# Nanobody substitutions against an Acidobacteriota carboxypeptidase regulatory-like domain-containing protein

The target was a carboxypeptidase regulatory-like domain-containing protein from an Acidobacteriota bacterium.

Target sequence: MKFGFNSKVQVGPDVYDVQTEERGASHPFIDTLVLMQGRVVYRHRTSYEDLAASGAMDQAILRARVEKQHRDILEALRAGVLSLEKAAPSQGAGIAVKLLNAGSWLHSGHVTLDIEVSSKGGGKPVTGAKVEVFVEGGEGAPESYFAHTDAAGRTSLHFPFPTLVEPSMGALVIRAQVAEALGELRYQLKPKPNR

Starting nanobody, numbered sequentially along the chain: QVQLVESGGGLVQTGDSLRLSCAASGRTFSNYIMGWFRQAPGKERELVAAINGSGSGAYYADFAKGRFTISRDNAKNMLYLRMSSLKPEDTAVYYCAALSKGYGVFDAGDWDYWGQGTQVTVSS

Predicted complex (target, then binder):
């Protein structure tokens, strides 16, 4: 029942693989991944919950949405208007990411993150930083959550914790970006002893 | 920081053409992906078009293809949107925006800097 598209795109010297697929009616999302040499450098997710909720779900309509999202990403990629992560995030690039509730971010199957972004060296708050959060170790590509920091350099994110396929390889990743500055905080998820 | 000021909006008739301008100030205009968004009453902002830093490549929303042209003049720090064959459905506030780096070019919430907008009204 899953439907998707795969394309290979050359933009200058770089070759990208683009994959778009829907996740089935129980998870009514359409995911697009852009990969370079096997590494995800861009992702985009949209919902088709409006179709699923209407009770008038038509496979032709869903297929058209999946195709449109794939085409839109291909066009944007070829036009050079996607912000791609071509290299691993630079460490020490002038900003620091802090999880204010590091001991209490997961409970009852939900993630709650209180995040602070500051300049390195001086600790000044960084306003308007783009924050991306995802959990590695689930099925397929991780779902990303986005926010922007306020005047105090802070933001909060709330989302359900995903089902992990490889719990010993799971990680919570928090990334922040402002202009060319990048920061990352990574927590390895360790399986807890039973009980 | 970048400051963006739109101009060129107004009242026009169906079938008319109109050119919007966006004057950018601040550092290094050519480093930004630039875009136009629009917001009709009661609707969310939606991407109209985006253009890469050099101006060599552009993306258009489906409703804009064949009717709208995005362009930029990096020497003058200007972004343009030429709109032709205007329809009443194009009535909206049009916003200039800049994206330095990040994800989700299609989502307004991911763009770094915004103008205050210019009203375009297309009458029948």
């Amino acid at each position: 029942m899953k439907f998707g598209f795969n394309s290979k795109v050359q933009v200058g010297p770089d070759v990208y693989d683009v994959q778009t697929e829907e996740r089935g009616a129980s998870h009514p999302f359409i995911d697009t991944l852009v990969l370079m040499q096997g590494r995800v450098v861009y992702r985009h997710r949209t919902s088709y919950e409006d179709l699923a909720a209407s009770g008038a779900m038509d496979q032709a309509i869903l297929r058209a949405r999946v195709e449109k999202q794939h085409r839109d990403i291909l066009e944007a990629l070829r036009a050079g208007v996607l912000s791609l992560e071509k290299a691993a995030p630079s460490q020490g690039a002038g900003i620091a990411v802090k999880l204010l509730n590091a001991g209490s971010w997961l409970h009852s199957g939900h993630v709650t993150l209180d995040i602070e972004v500051s300049s390195k060296g001086g600790g000044k708050p960084v306003t308007g930083a783009k924050v991306e959060v995802f959990v590695e170790g689930g099925e397929g590509a991780p779902e990303s959550y986005f926010a922007h920091t306020d005047a105090a350099g802070r933001t909060s994110l709330h989302f359900p914790f995903p089902t992990l396929v490889e719990p010993s390889m799971g990680a919570l990743v928090i990334r922040a970006q402002v202009a060319e500055a990048l920061g990352e905080l990574r927590y390895q998820l360790k399986p807890k002893p039973n009980r | 920081q970048v400051q963006l000021v739109e101009s060129g909006g107004g009242l026009v008739q169906t079938g008319d053409s109109l050119r919007l301008s966006c004057a950018a100030s601040g550092r290094t205009f050519s480093n930004y992906i630039m875009g136009w968004f629009r917001q009709a009453p009661g609707k969310e902002r939606e991407l109209v078009a985006a253009i890469n830093g050099s101006g060599s490549g552009a993306y258009y929303a489906d409703f804009a293809k064949g009717r709208f042209t995005i362009s930029r003049d990096n020497a003058k720090n200007m972004l343009y949107l030429r709109m032709s064959s205007l329809k009443p459905e194009d009535t909206a506030v049009y916003y200039c925006a800049a994206l330095s780096k990040g994800y989700g070019v299609f989502d307004a919430g991911d763009w770094d800097y915004w103008g205050q907008g210019t009203q375009v009204t297309v009458s029948s």

All structures and changes in binding described here were predictions, not measurements.

1. Tyr103→Val, in CDR3, left computed binding about the same. The tyrosine had rested against target Tyr42 and hydrogen-bonded to target Glu85, whereas valine only grazed target Tyr42 and Ser83. The binder shifted, and its Gly102 lost a backbone hydrogen bond to target Ser83. The contacts did not explain why these losses were tolerated. The starting design remained the current lead.

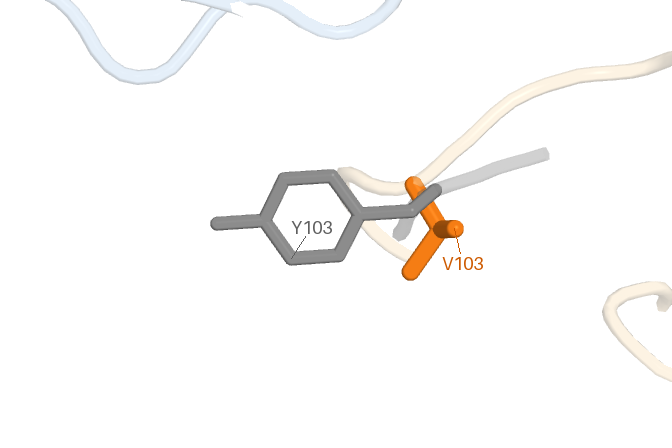
Tyr103→Val with no target residue near enough to draw; close-ups show old side chains in gray, new ones in orange and target residues in blue. Here and below, any dashes link polar atoms that lie close in one sampled model; some don't hold up in repeat predictions, and the text doesn't count them.

2. With Ile33→Asp/Gly57→Ser, computed binding went down sharply. Ile33 in CDR1 had packed against target Val81, while Gly57 in CDR2 had lightly touched target Ala79 and Val81. The mutant could not be placed reliably on the target. A carboxylate beside a nonpolar valine may have been costly, though the serine could also have contributed.

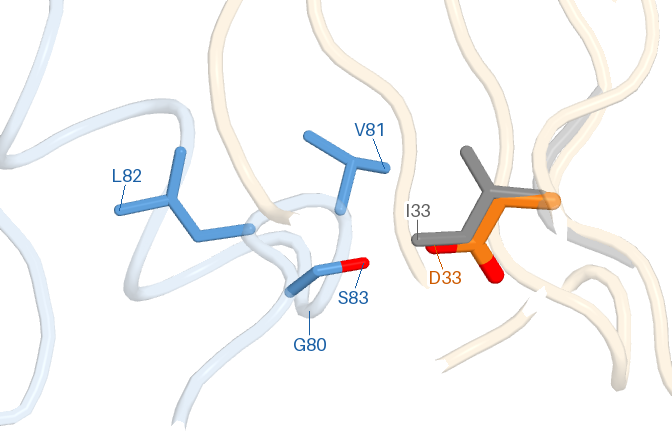
Ile33→Asp overlaid on the earlier pose, with target Gly80, Val81, Leu82 and Ser83.

3. Gly57→Arg/Tyr59→His, both in CDR2, sent computed binding far down. Tyr59 had lain along the target helix at Asp72, Glu75 and Ala76, hydrogen-bonding to that aspartate. No dependable bound arrangement emerged for the mutant. Histidine may have covered the helix less well, or arginine may have crowded the space by target Ala79 and Val81.

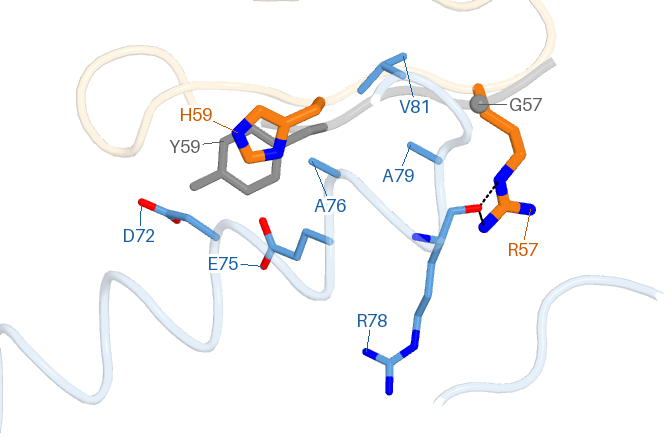
Gly57→Arg/Tyr59→His with target Asp72, Glu75, Ala76, Arg78, Ala79 and Val81.

4. Computed binding barely moved with Gly109→Glu. Neither residue at this CDR3 position made lasting contact with the target, which may be why the added charge was tolerated. The pose did shift, separating binder Tyr103 from target Tyr42 and binder Val105 from target Leu82. The substitution was not kept.

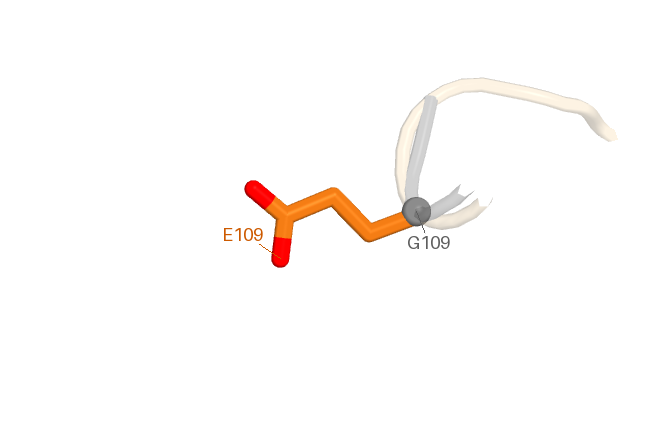
Gly109→Glu, with the old binder overlaid on the new pose and no target residue within drawing range.

5. Ala50→Trp/Asn52→Met brought a large drop in computed binding. In CDR2, Ala50 had sat against target Val81, and Asn52 had hydrogen-bonded to the backbone of target Ala79. The mutant's placement was uncertain. Tryptophan needs far more room than alanine, and methionine cannot donate the amide's hydrogen bond, so either substitution could have been responsible.

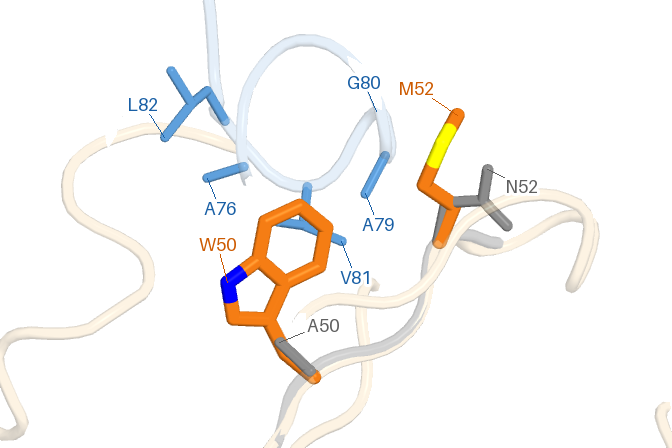
Ala50→Trp/Asn52→Met overlaid on the earlier pose, with target Ala76, Ala79, Gly80, Val81 and Leu82.

6. For the CDR3 mutant Lys101→Tyr/Phe106→Leu, computed binding went down. Lys101 had only brushed target Ser83, but Phe106 had nestled among target His44, Asp72, Ile73 and Ala76. Leucine plausibly filled that site less fully than the ring. With two substitutions and no trustworthy model of the new complex, the cause stayed unresolved.

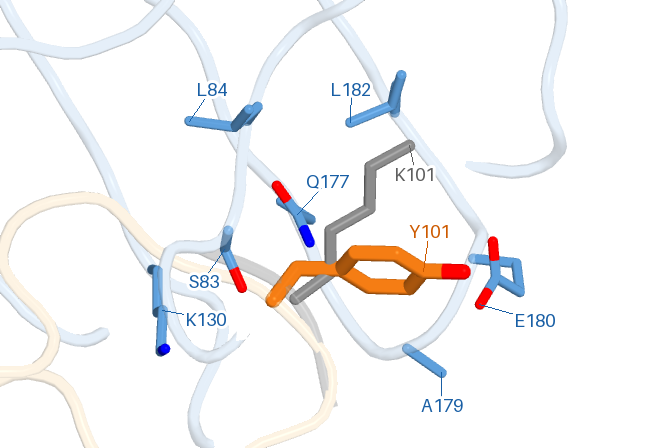
Lys101→Tyr overlaid on the earlier pose, with target residues including Ser83, Leu84, Lys130 and Gln177.

7. Ile51→Trp made no appreciable difference to computed binding. Both side chains at this CDR2 position only skimmed target Val81. As the binder shifted, its Asn52 moved its hydrogen bond from the backbone of target Ala79 to that of Gly80, and its framework Asp62 approached the like-charged target Glu75. Binder Ala50 and Tyr103 lost their packing against target Val81 and Tyr42, respectively. The current lead was unchanged.

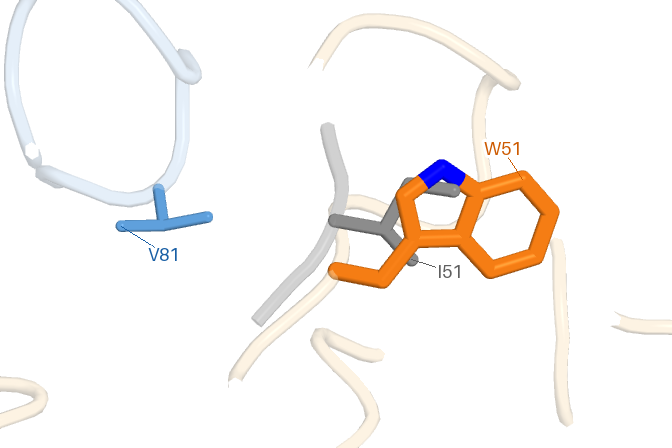
Ile51→Trp beside target Val81.

8. Computed binding fell steeply with Gly102→Tyr/Asp107→Leu, both in CDR3. The Gly102 backbone had hydrogen-bonded to target Ser83, and Asp107 had made marginal contact with target His44. The mutant had no well-defined position on the target. Glycine permits backbone shapes that other residues resist, so its replacement may have distorted the loop, but that effect was not isolated.

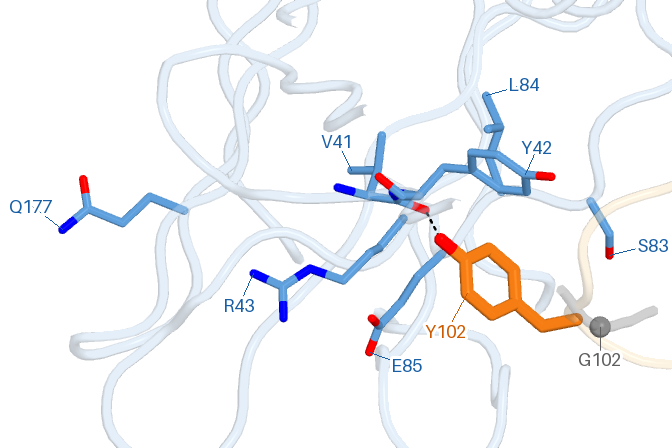
Gly102→Tyr with target residues including Tyr42, Arg43, Ser83, Leu84 and Glu85.

9. Tyr59→His/Asp107→Glu lowered computed binding. The pair replaced the tyrosine lying against target Asp72, Glu75 and Ala76 and lengthened the acidic side chain near target His44; new contacts could not be assigned with confidence. As in mutant 3, the smaller, more polar histidine may have suited the helix poorly, although again it did not come alone.

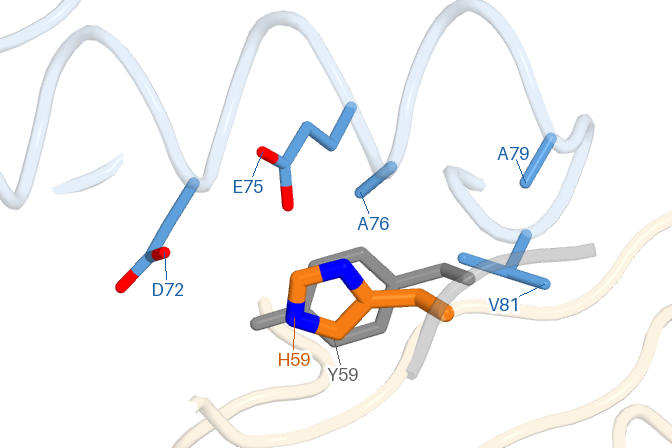
Tyr59→His with target Asp72, Glu75, Ala76, Ala79 and Val81.

10. After Ile51→Val, computed binding held about level. Valine kept the same faint contact with target Val81, although binder Gly102 lost its backbone hydrogen bond to target Ser83. Together with mutant 7, this suggested that side-chain size at position 51 mattered little in the starting design. Isoleucine was retained.

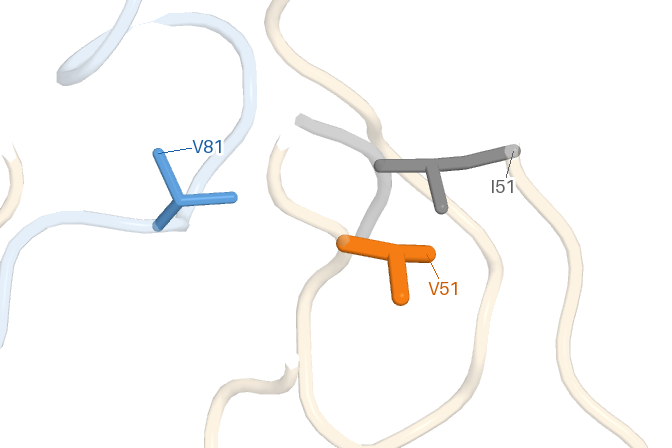
Ile51→Val beside target Val81.

11. Gly57→Val/Gly102→Glu drove computed binding down by a wide margin. One glycine had sat close to target Ala79 and Val81, and the other had bonded through its backbone to target Ser83. No convincing bound pose was found. Added bulk or reduced backbone freedom could have disturbed either loop.

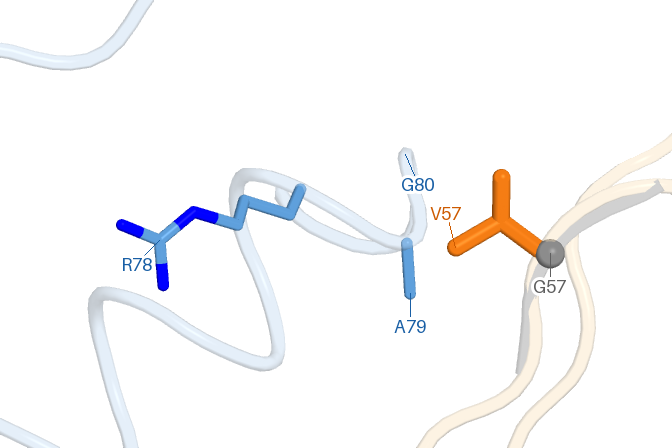
Gly57→Val overlaid on the earlier pose, with target Arg78, Ala79 and Gly80.

12. With Ser100→Asp in CDR3, computed binding went up. Serine had just reached target Ser83, and aspartate made no persistent target contact. The gains lay further along the loop: Gly104 formed a backbone-to-backbone hydrogen bond with target Ser83, Val105 packed against target Val81, and Phe106 met target Leu82. The aspartate therefore seemed to act indirectly, perhaps by favoring a better-fitting loop shape. This mutant became the current lead.

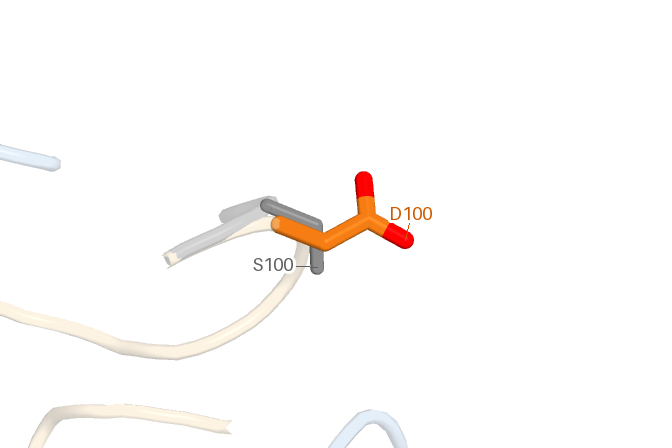
Ser100→Asp, with the old binder overlaid on the new pose and no target residue near enough to show.

13. Leu99→Met/Asp107→Val, both in CDR3, raised computed binding. Leucine had packed against target Ser83, which methionine only grazed, and valine lacked the aspartate's slight contact with target His44. The pose shifted, and binder Phe106 lost its packing against target Leu82. These thinner contacts did not account for the gain, and neither substitution could be credited alone. Both joined Asp100 in the current lead.

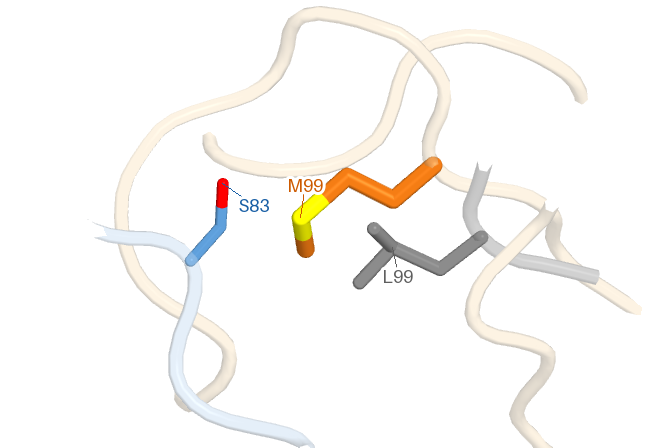
Leu99→Met beside target Ser83.

14. Computed binding went far down with Ile51→Trp/Tyr103→Trp. In the current lead, Tyr103 lay against target Tyr42, Leu84 and Glu85 and hydrogen-bonded to the backbone of target Arg43, while Ile51 scarcely touched target Val81. The mutant could not be positioned with confidence. Since Trp51 had been tolerated in mutant 7, the larger ring at 103 was the likelier cause, though that earlier result came from a different background.

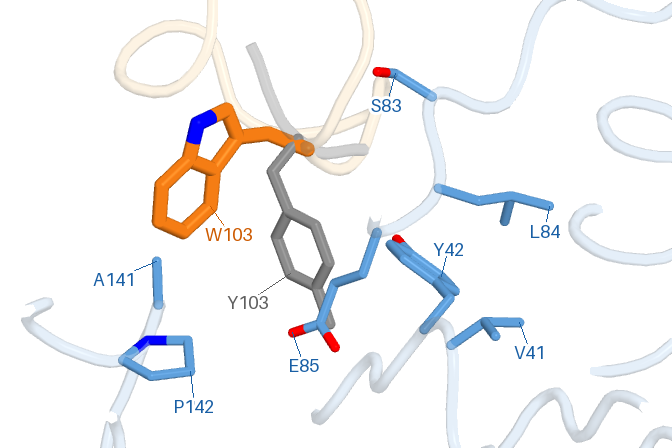
Tyr103→Trp overlaid on the earlier pose, with target residues including Val41, Tyr42, Ser83, Leu84 and Glu85.

15. Tyr103→Arg alone cut computed binding severely. The tyrosine's packing against target Tyr42, Leu84 and Glu85 disappeared, as did its bond to target Arg43, and arginine made only a backbone-to-backbone hydrogen bond with target Ser83. In the shifted pose, binder Asn52 gained contact with target Gly80, while binder Val105 came away from target Leu82. A flexible, charged side chain apparently could not replace the ring, even with an acidic target residue nearby.

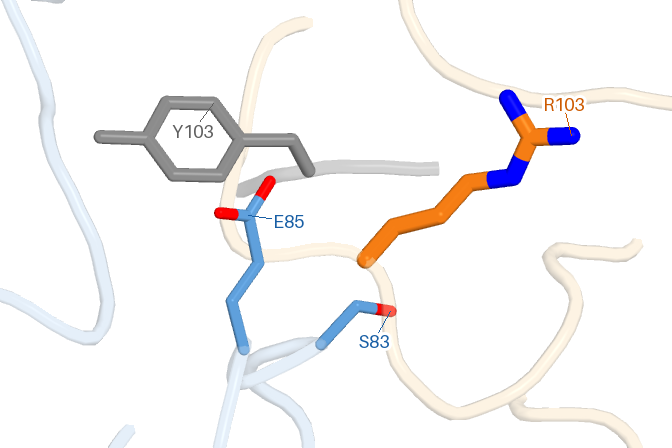
Tyr103→Arg with target Ser83 and Glu85, the old binder overlaid on the new pose.

16. For Tyr59→Phe/Trp111→Tyr, computed binding went up. Tyr59 had already lost its hydrogen bond to target Asp72, and phenylalanine kept the packing against target Asp72, Glu75 and Ala76, suggesting that the hydroxyl was dispensable. Position 111 in CDR3 had no stable target contact before or after. Binder Ile33 and Tyr103 gained packing against target Ser83, as did binder Asn52 against target Val81. Meanwhile, binder Ala50 lost its packing against target Val81, and Tyr103 gave up its contacts with target Tyr42 and Arg43. The two substitutions' effects could not be separated, and both passed into the current lead.

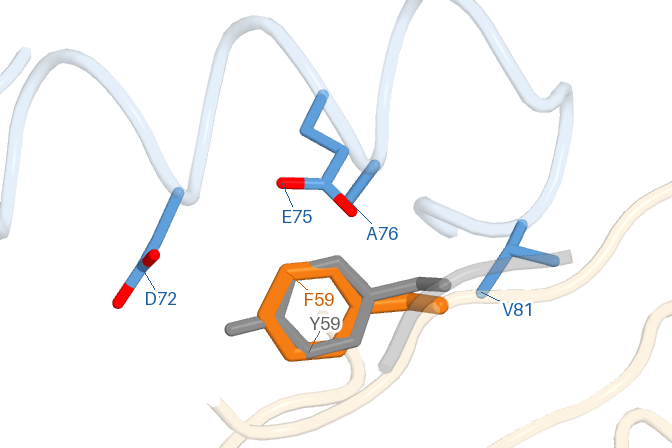
Tyr59→Phe with target Asp72, Glu75, Ala76 and Val81.

17. Gly102→Ser/Tyr103→Asn took computed binding down sharply. Serine preserved the backbone hydrogen bond to target Ser83, and asparagine still touched target Leu84 and Glu85, though it no longer packed against Ser83. So modest a change in contacts did not explain the size of the drop. Reduced loop freedom or a smaller nonpolar surface may have contributed. The current lead stood.

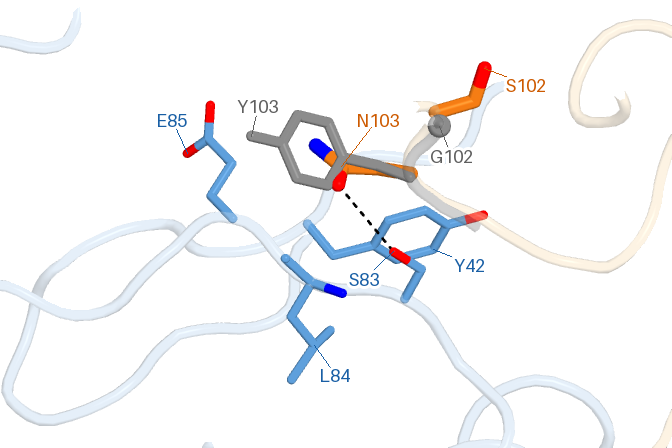
Gly102→Ser/Tyr103→Asn with target Tyr42, Ser83, Leu84 and Glu85.

The best design overall was mutant 16, which carried Tyr59→Phe/Leu99→Met/Ser100→Asp/Asp107→Val/Trp111→Tyr. Its computed binding was far above that of the starting nanobody, and its interface was predicted with confidence.

Final sequence: QVQLVESGGGLVQTGDSLRLSCAASGRTFSNYIMGWFRQAPGKERELVAAINGSGSGAFYADFAKGRFTISRDNAKNMLYLRMSSLKPEDTAVYYCAAMDKGYGVFVAGDYDYWGQGTQVTVSS

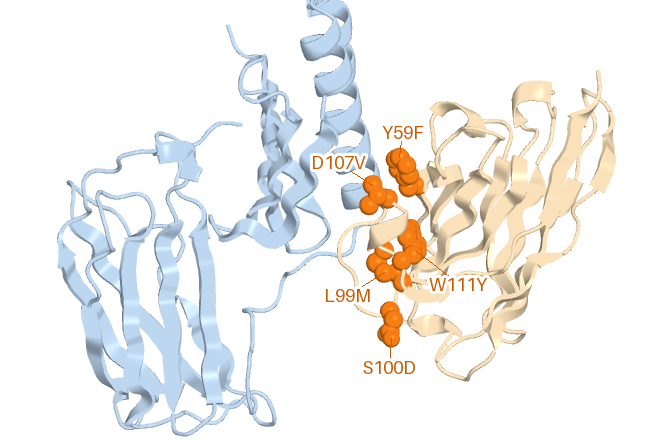
The whole final complex, with the target in pale blue, the binder in pale orange and the side chains that differ from the start as orange spheres.

The predictions favored a binder that covered the target helix around Asp72 and Ala76 with aromatic rings. Binder Phe59 lay along that helix without needing a hydroxyl, and Phe106 contacted target His44, Asp72, Ile73, Ala76 and Leu82. Charged framework residues added salt bridges, from Asp62 to target Lys68 and Arg71 and from Lys65 to target Glu75. Neither was varied, and Asp62 also sat near the like-charged target Asp72.

Along the target loop from Gly80 to Glu85, the favored design combined backbone hydrogen bonds with packing by uncharged side chains. Binder Asn52 bonded to the backbone of target Gly80, and binder Gly102 and Gly104 bonded to target Ser83. Binder Ile33 rested on that serine, Val105 on target Val81 and Leu82, and Tyr103 on target Ser83 through Glu85. Tyrosine was the best-supported choice at 103, although valine was tolerated in the starting design.

The predictions argued against arginine at binder position 103. Less directly, because the evidence came from paired substitutions, they disfavored tryptophan or asparagine there, replacement of Gly57 or Gly102, histidine at 59, aspartate at 33, leucine at 106, and tryptophan at 50 with methionine at 52. Computed binding rose when the main contacting groups were preserved and CDR3 changed around them: Asp100 on its own, Met99 with Val107, and Tyr111 together with Phe59 in CDR2.